# Reading a Minibinder Interface on a *Listeria grayi* Acetyltransferase

## The two chains and the site

The target is a GNAT-family acetyltransferase from *Listeria grayi*, possibly one domain of it. Enzymes of this family transfer acetyl groups from acetyl-coenzyme A.

Target sequence: MSRWRKLEEKSERMKWHYHIQFLNNQTRAIFETINEQLELDKARVSAIEQALEADNRNEFIIAVKDNDENPVGLLFITADTPADKVWTIDSFALVPEVQKQGLGRLLNQTIAEWAADSGANALQIKLAKTETEAAAFLTHIGYQVKADAEIVTFQLTV

The binder is an 87-residue minibinder.

Starting design: MDRKEYRLYIRRVPIPDEKTRKKYRKKSKKTREELKKSSVEELEELLEEYQEAIEEAEEEGADDEKLWAMYRRAAFIAILILMKKRQ

Predicted complex (target, then binder):
Amino acid sequence: MSRWRKLEEKSERMKWHYHIQFLNNQTRAIFETINEQLELDKARVSAIEQALEADNRNEFIIAVKDNDENPVGLLFITADTPADKVWTIDSFALVPEVQKQGLGRLLNQTIAEWAADSGANALQIKLAKTETEAAAFLTHIGYQVKADAEIVTFQLTV
Amino acid sequence: MDRKEYRLYIRRVPIPDEKTRKKYRKKSKKTREELKKSSVEELEELLEEYQEAIEEAEEEGADDEKLWAMYRRAAFIAILILMKKRQ
Repeated sequence: MSRWRKLEEKSERMKWHYHIQFLNNQTRAIFETINEQLELDKARVSAIEQALEADNRNEFIIAVKDNDENPVGLLFITADTPADKVWTIDSFALVPEVQKQGLGRLLNQTIAEWAADSGANALQIKLAKTETEAAAFLTHIGYQVKADAEIVTFQLTV
Repeated sequence: MDRKEYRLYIRRVPIPDEKTRKKYRKKSKKTREELKKSSVEELEELLEEYQEAIEEAEEEGADDEKLWAMYRRAAFIAILILMKKRQ
């Protein structure tokens, strides 16, 4: 293998395809940039904007970025109260260009590990009954339906 | 506030099997409890040092399980800092 090819392979390995950044109100421009590409409903956008302003210790707004610093995904996570020990993923959105490449499964497993280390017992995601593609994804990666109404609650033991 | 604050790298490394992940969780419990008692300033210094160690480990070709464990610990520290600094 040529020296040039070894350097190229090391660079690709070292770049990691993605990294995350925790956001706050000072970095909200990153959220605004990615939101132009995501089709989040107004309620979810409003909740994220409120969380950025409030900076509550149990709410995490996370940008997922590619190797060129382009935002490609957004997460909003509410860490449990001690009584329930459940972390809720309130928003989990990737731009189309990075979907179906295993990133969603990787992010979910990563968040599950964070939750477990922080003492949580489960991850929870709530979907409208009409969100059938998202529901299929959650079932595929191991979530189980916990409650089934107009809002379907999916839970994953961590 | 610096926009680069609290960045974590997510690598496409194999996620270890359930047995390995549970073993890590058990073995790391004492360390996590000790970290919870540290000040924000101590945790911020530790996180910076740990992120440098991760970069060095990557350059040295550390195996995937070692890198996964290092990233998991770095994330715990970062989350703990955020929880301690915020309301």

All structures here are computed, and every effect described rests on how a structure prediction model scores the interface; nothing is measured.

The target site has three kinds of surface. One strand, Tyr18 to Phe22, offers its backbone as well as its side chains. Phe22, Phe60, Trp87 and Trp114 form an aromatic patch. Acidic residues are spread around these: Glu113 and Asp117 on a helix, and Asp55 and Glu69 in loops. The starting design lays its strand 1 along the target strand and sets its helix 3 across the aromatic patch and the acidic helix.

Each design below is compared with the baseline, the best design so far. Its mutations are kept only if it becomes the new baseline.

## Strand 1, helix 3 and the aromatic patch

Q: The first baseline is the starting design. What does Tyr9Gly/Glu58Ala/Arg72Tyr do to it?

A: The design is predicted to diminish binding strongly, so the baseline stays. Tyr9, on binder strand 1, rests against target His19, while Gly9 only grazes Gln21 and Phe22. On helix 3, Arg72 lies against Glu113 and Asp117 and forms a salt bridge with Asp117. Tyr72 keeps a hydrogen bond to Asp117 and touches Trp114, but has no charge to pair with the acid, which may contribute. Residue 58, on helix 2, lacks a lasting contact either way. The whole pose changes, so the blame cannot be divided.

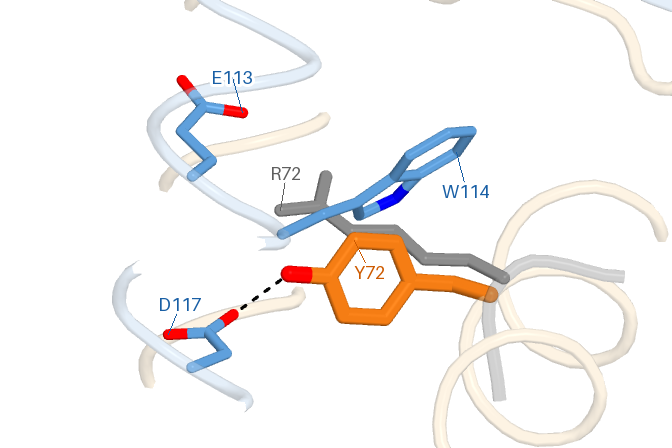
The Arg72Tyr mutation near target Glu113, Trp114 and Asp117, with the old side chain in gray, the new one in orange and the target's residues in blue. Throughout, dashed lines are the polar contacts of just the one model drawn; the text goes by what most predictions agree on, which may be fewer bonds.

Q: What if the starting design instead takes Tyr6Phe/Pro14Phe/Ile79Phe?

A: This design is superior by the score and becomes the new baseline. Ile79, on helix 3, sits against target Phe22, Phe60, Trp87 and Trp114; Phe79 keeps all but Phe22. An aromatic side chain probably suits this aromatic patch. In the N-terminal loop, Phe6 still meets Phe22, as Tyr6 did, and residue 14 has no lasting contact before or after. The pose also shifts: Ile10 gains Tyr18 and Ile15 gains Arg105, while Arg7 loses its hydrogen bond to His19. The gain therefore belongs to the set.

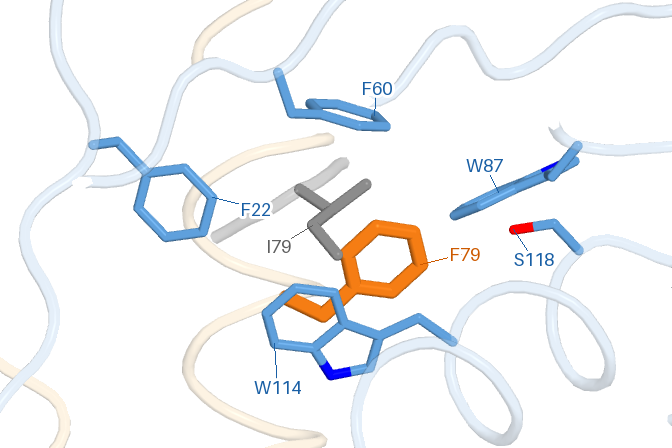
The Ile79Phe mutation with target Phe22, Phe60, Trp87, Trp114 and Ser118.

Q: From this new baseline, how does Ile10Leu/Glu56Ile/Gln87Tyr fare?

A: It comes out far behind in the prediction, and the baseline is unchanged. Ile10, in the middle of strand 1, shares a backbone hydrogen bond with target Tyr18 and nestles against Tyr18, Ile20, Leu103, Leu106 and Leu107. Leu10 holds none of these in a different overall pose. Leucine is about as greasy and as large as isoleucine, so the contacts show what is lost but not why. Residue 56, on helix 2, touches nothing lasting in either design, and Tyr87, near the C-terminus, gains contact with Arg57.

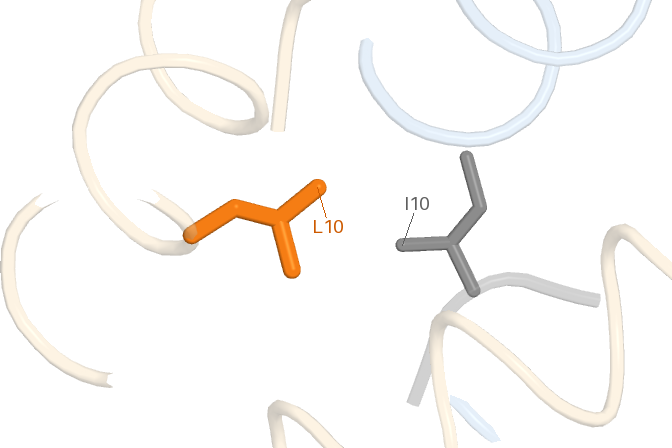
The Ile10Leu mutation, with no target residue close enough to be drawn.

Q: What follows from Arg21Leu/Glu59Met/Phe79Leu?

A: Affinity is expected to be greatly reduced, and the mutations are dropped. Phe79 touches target Phe60, Trp87 and Trp114; Leu79 reaches Phe22, Phe60 and Trp114 but gives up Trp87. Leucine has no aromatic ring to offer the patch, a possible factor. Arg21, on helix 1, loses Gln109 on becoming leucine, and Glu59, on helix 2, loses Met14 on becoming methionine. Elsewhere, Ile15 lets go of Arg105 and Gln109. Any of the three mutations could be responsible.

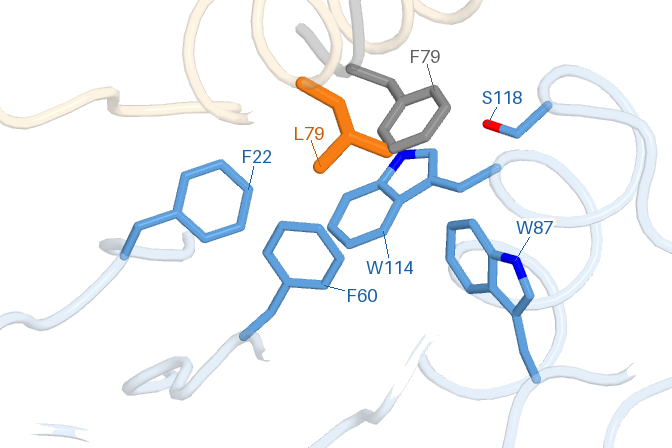
The Phe79Leu mutation with target Phe22, Phe60, Trp87, Trp114 and Ser118.

## The strand's edge and the neighboring loop

Q: Does Tyr9Asn/Glu56Asp/Phe76Tyr change the picture?

A: Hardly: predicted binding is about the same, and the baseline stays in place. Tyr9 leans on target Trp16 and His19, whereas Asn9 moves to His17. On helix 3, residue 76 stays against Asp117 as phenylalanine or tyrosine, both aromatic. Residue 56 keeps its negative charge and still makes no lasting contact. The three changes look mild together, although small opposing effects could be hidden.

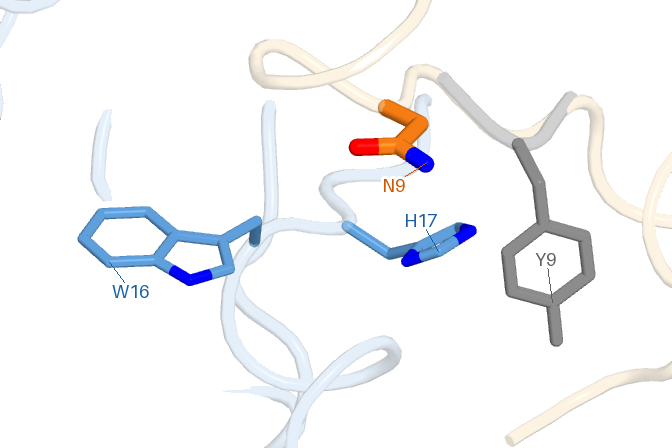
The Tyr9Asn mutation with target Trp16 and His17.

Q: What about Arg12Ile/Val13Leu/Phe79Ile, which changes the loop after strand 1 as well as helix 3?

A: The design is inferior by a wide margin in the score, so nothing is carried forward. Phe79 loses target Phe60 and Trp87 when it becomes isoleucine, keeping Trp114 and gaining Phe22. The loss of the ring is again a plausible cause. The loop residues make only glancing contacts: Arg12 brushes His17 and Leu106, Ile12 brushes Trp16, Tyr18 and Thr110, and position 13 trades Leu106 for Trp16. The pose shifts too, and Ile10 loses Tyr18, so the cause remains shared.

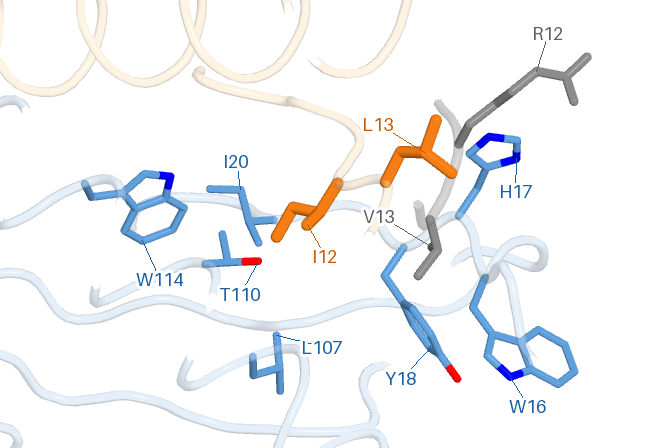
The Arg12Ile and Val13Leu mutations with target Trp16, His17, Tyr18, Ile20, Leu107, Thr110 and Trp114.

Q: And Arg11Gln/Glu59Gln/Phe79Met?

A: This design is predicted to boost nothing and to weaken binding greatly; the baseline holds. Yet Met79 touches all four aromatic residues of the patch, Phe22 included, so a count of neighbors there does not explain the result. In the loop, Arg11 rests on target Trp16, while Gln11 hydrogen-bonds to His17. Glu59 loses Met14 as glutamine. As the pose shifts, Arg72 loses its salt bridge with Glu113, and that lost charge pairing may matter.

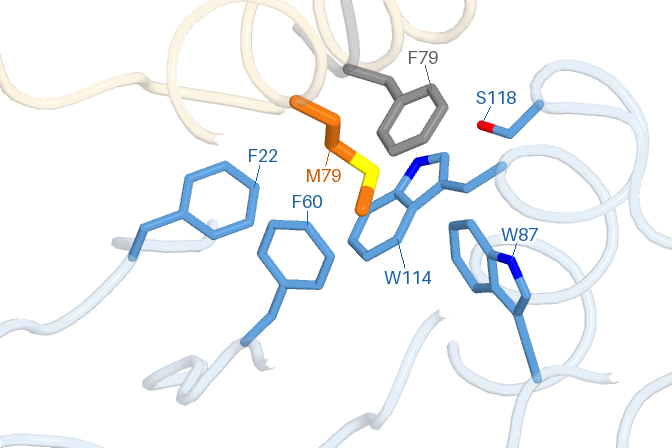
The Phe79Met mutation with target Phe22, Phe60, Trp87, Trp114 and Ser118.

Q: How does Ile10Met/Glu59Ile/Leu82Val compare?

A: It falls behind in the prediction, clearly though not drastically, and the baseline remains. Met10 keeps the backbone hydrogen bond with target Tyr18 and the contacts with Tyr18, Ile20, Leu106 and Leu107, losing only Leu103. Glu59 gives up Met14, and Ile59 merely skims Leu7. On helix 3, residue 82 touches Phe22 and Phe60 both as leucine and as valine. The changes in contact are small, and they do not settle which mutation costs most.

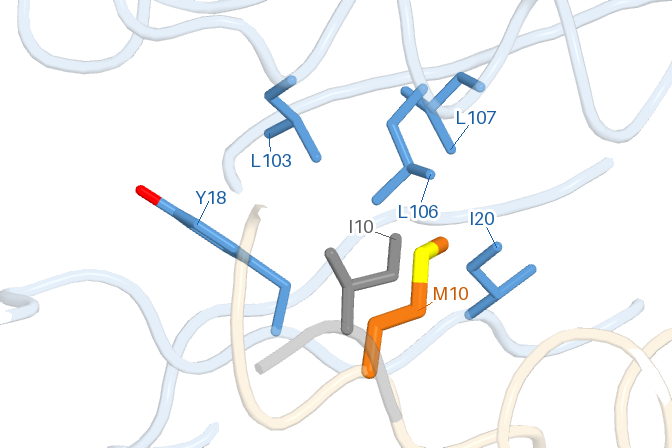
The Ile10Met mutation with target Tyr18, Ile20, Leu103, Leu106 and Leu107.

## The end of helix 3 and the Asp55 loop

Q: What does Arg3Thr/Leu82Ala/Arg86Lys do to the same baseline?

A: It comes out ahead in the prediction and becomes the new baseline. Ala82 still meets target Phe22 and Phe60, while Phe79 regains Phe22. The smaller alanine may leave more room for that ring. At the end of helix 3, Lys86 keeps Arg86's salt bridge with Asp55 and its hydrogen bonds to the backbone of Asn56 and Glu59; it loses the one to Arg57's backbone but adds contact with Phe60. Residue 3, in the N-terminal loop, has no lasting contact before or after. The three mutations still share the credit.

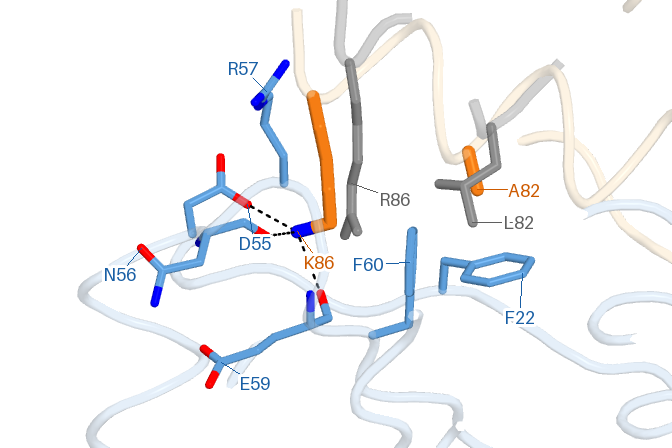
The Arg86Lys and Leu82Ala mutations with target Phe22, Asp55, Asn56, Arg57, Glu59 and Phe60.

Q: On this updated baseline, what happens with Arg7Pro/Ile15Gln/Leu80Ala?

A: Binding is predicted to be much weaker, and the mutations are discarded. Arg7, just before strand 1, touches target His19 and forms a salt bridge with Glu69; uncharged Pro7 cannot replace that bridge and only grazes Ile20. Ile15 sits against Arg105, Leu106 and Gln109, whereas polar Gln15 keeps just faint touches on the last two. Residue 80 makes no lasting contact in either design. Both lost anchors may contribute, and the pose shifts as well.

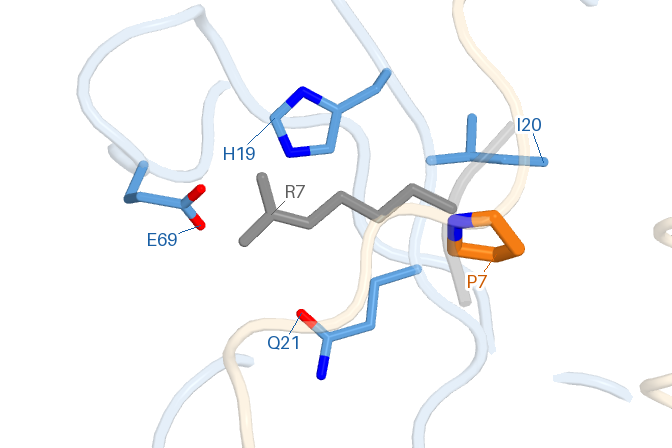
The Arg7Pro mutation with target His19, Ile20, Gln21 and Glu69.

Q: What is the effect of Phe79Met/Ala82Leu/Lys86Ala?

A: Affinity is expected to drop sharply, leaving the baseline as it was. Ala86 retains only target Arg57, losing the salt bridge with Asp55, the hydrogen bonds to the backbone of Asn56 and Glu59, and the contact with Phe60. Alanine has no charge to offer Asp55, a likely part of the loss. Leu82 keeps Phe22 but not Phe60, while Met79 touches the same four aromatic residues as Phe79. No single mutation is isolated.

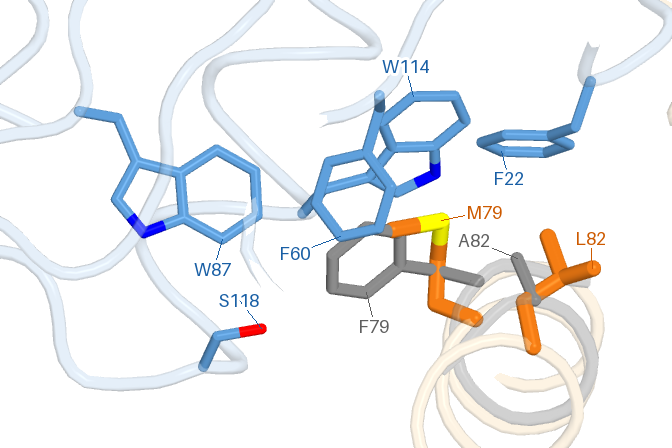
The Phe79Met and Ala82Leu mutations with target Phe22, Phe60, Trp87, Trp114 and Ser118.

Q: And if residue 86 stays basic, as in Phe79Ile/Ala82Leu/Lys86Arg?

A: The design is still far inferior by the score, and the baseline stands. Arg86 preserves the salt bridge with target Asp55 and the hydrogen bonds to the backbone of Asn56 and Glu59, though it loses contact with Arg57 and Phe60. Ile79 retains only Trp114 of the four aromatic residues, and Leu82 again loses Phe60. With the charge pairing intact, the thinner contact with the aromatic patch is the likelier weakness.

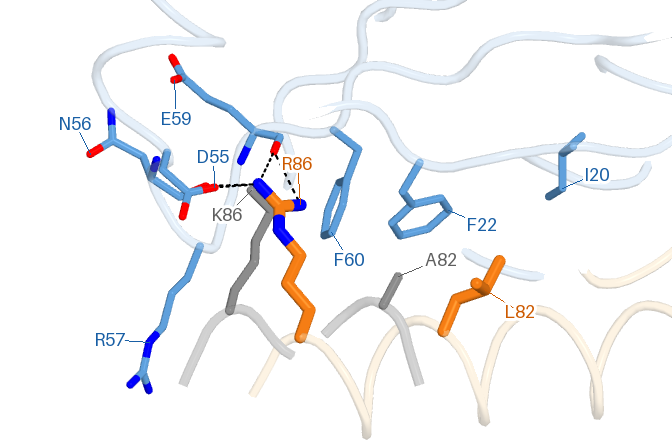
The Lys86Arg and Ala82Leu mutations with target Ile20, Phe22, Asp55, Asn56, Arg57, Glu59 and Phe60.

## Helix 3 against the acidic helix

Q: How does the baseline respond to Glu58Leu/Ala75Asp/Ala82Val?

A: Binding is predicted to suffer badly, so the baseline does not move. Ala75, on helix 3, has a backbone hydrogen bond to target Trp114; Asp75 loses it and ends up against Ile20, a greasy neighbor that suits a charged side chain poorly. Val82 still meets Phe22 and Phe60, and residue 58 loses only a faint touch on Arg13. The pose shifts, and Arg7 loses both His19 and its salt bridge with Glu69. Asp75 is a suspect, not a proven cause.

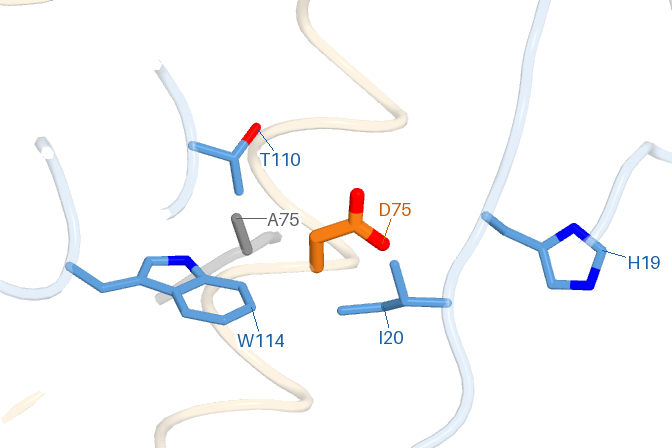
The Ala75Asp mutation with target His19, Ile20, Thr110 and Trp114.

Q: What becomes of Leu8Ser/Arg32Thr/Trp68Arg?

A: It trails the baseline by a large margin in the prediction and is set aside. The modelled complex is too uncertain for the new contacts to be read. In the baseline, Leu8 on strand 1 shares a backbone hydrogen bond with target Ile20 and covers its side chain, Arg32 on helix 1 forms a salt bridge with Asp117, and Trp68 on helix 3 lies against Gln109 and Glu113. Uncharged Thr32 cannot form that salt bridge, which may be one reason among several.

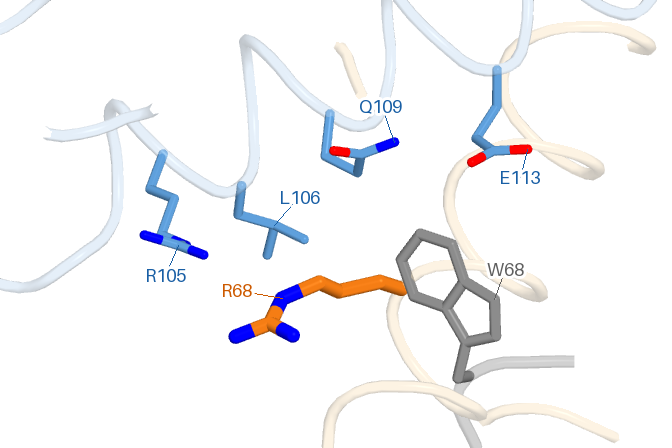
The Trp68Arg mutation, laid onto the earlier design's pose, with target Arg105, Leu106, Gln109 and Glu113.

Q: Can charge be moved along helix 3, as in Tyr9Gln/Arg72Phe/Phe76Lys?

A: The prediction puts this design far below the baseline, which is kept. Phe72 still touches target Glu113 but loses Arg72's salt bridges with Glu113 and Asp117. Lys76 gains one with Asp117, which apparently does not make up for the combined losses. Gln9 only skims Tyr18 and His19, and Trp68 loses Gln109 and Glu113.

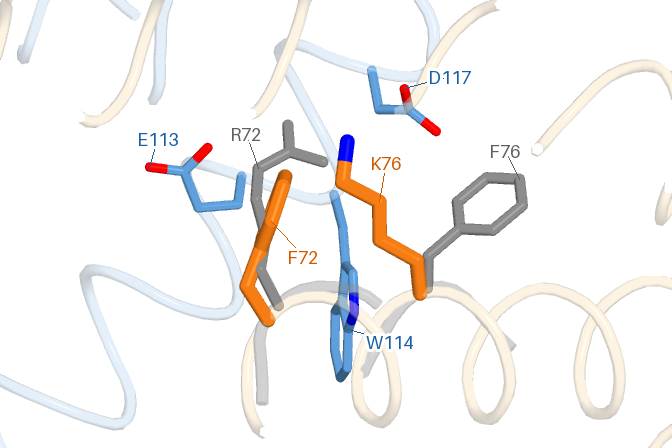
The Phe76Lys and Arg72Phe mutations with target Glu113, Trp114 and Asp117.

The best design overall is therefore the last baseline, the starting design with Arg3Thr/Tyr6Phe/Pro14Phe/Ile79Phe/Leu82Ala/Arg86Lys. It is predicted to bind far better than the starting design.

Final design: MDTKEFRLYIRRVFIPDEKTRKKYRKKSKKTREELKKSSVEELEELLEEYQEAIEEAEEEGADDEKLWAMYRRAAFIAFLIAMKKKQ

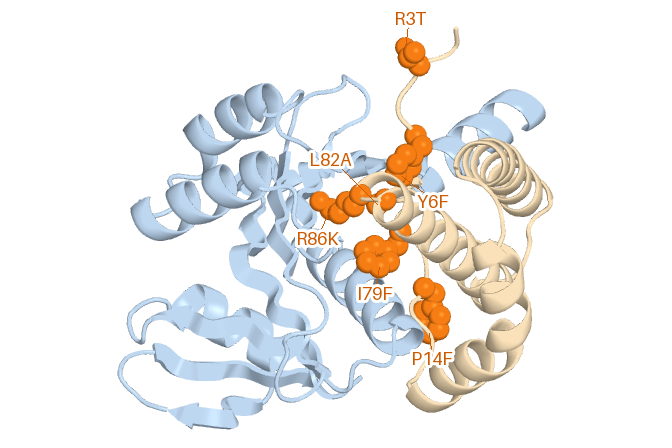
The whole final complex, with the target in pale blue, the binder in pale orange and the side chains that differ from the starting design as orange spheres.

## What this target wants from a binder

The predictions favor a greasy strand 1 that pairs with the target strand. Ile10 is its center; leucine and methionine there both appear in weaker designs. Leu8 and Ile15 extend that greasy contact, though each was changed only alongside other residues. Position 9 is less clear: asparagine came in a design level with the baseline, glycine and glutamine in much weaker ones.

Against the aromatic patch, the predictions favor phenylalanine at 79. Isoleucine, leucine and methionine all accompany large losses there, even when methionine keeps the contacts. Alanine at 82 goes with the best design, and leucine or valine there with weaker ones, always in company.

Around the patch, the acidic residues call for basic side chains: Arg7 for Glu69, Arg32 for Asp117, Arg72 for Glu113 and Asp117, and Lys86 for Asp55. Uncharged replacements at these positions all occur in far weaker designs. It also seems wise to avoid an acidic residue at 75 and to keep Trp68, though each rests on a single combined test.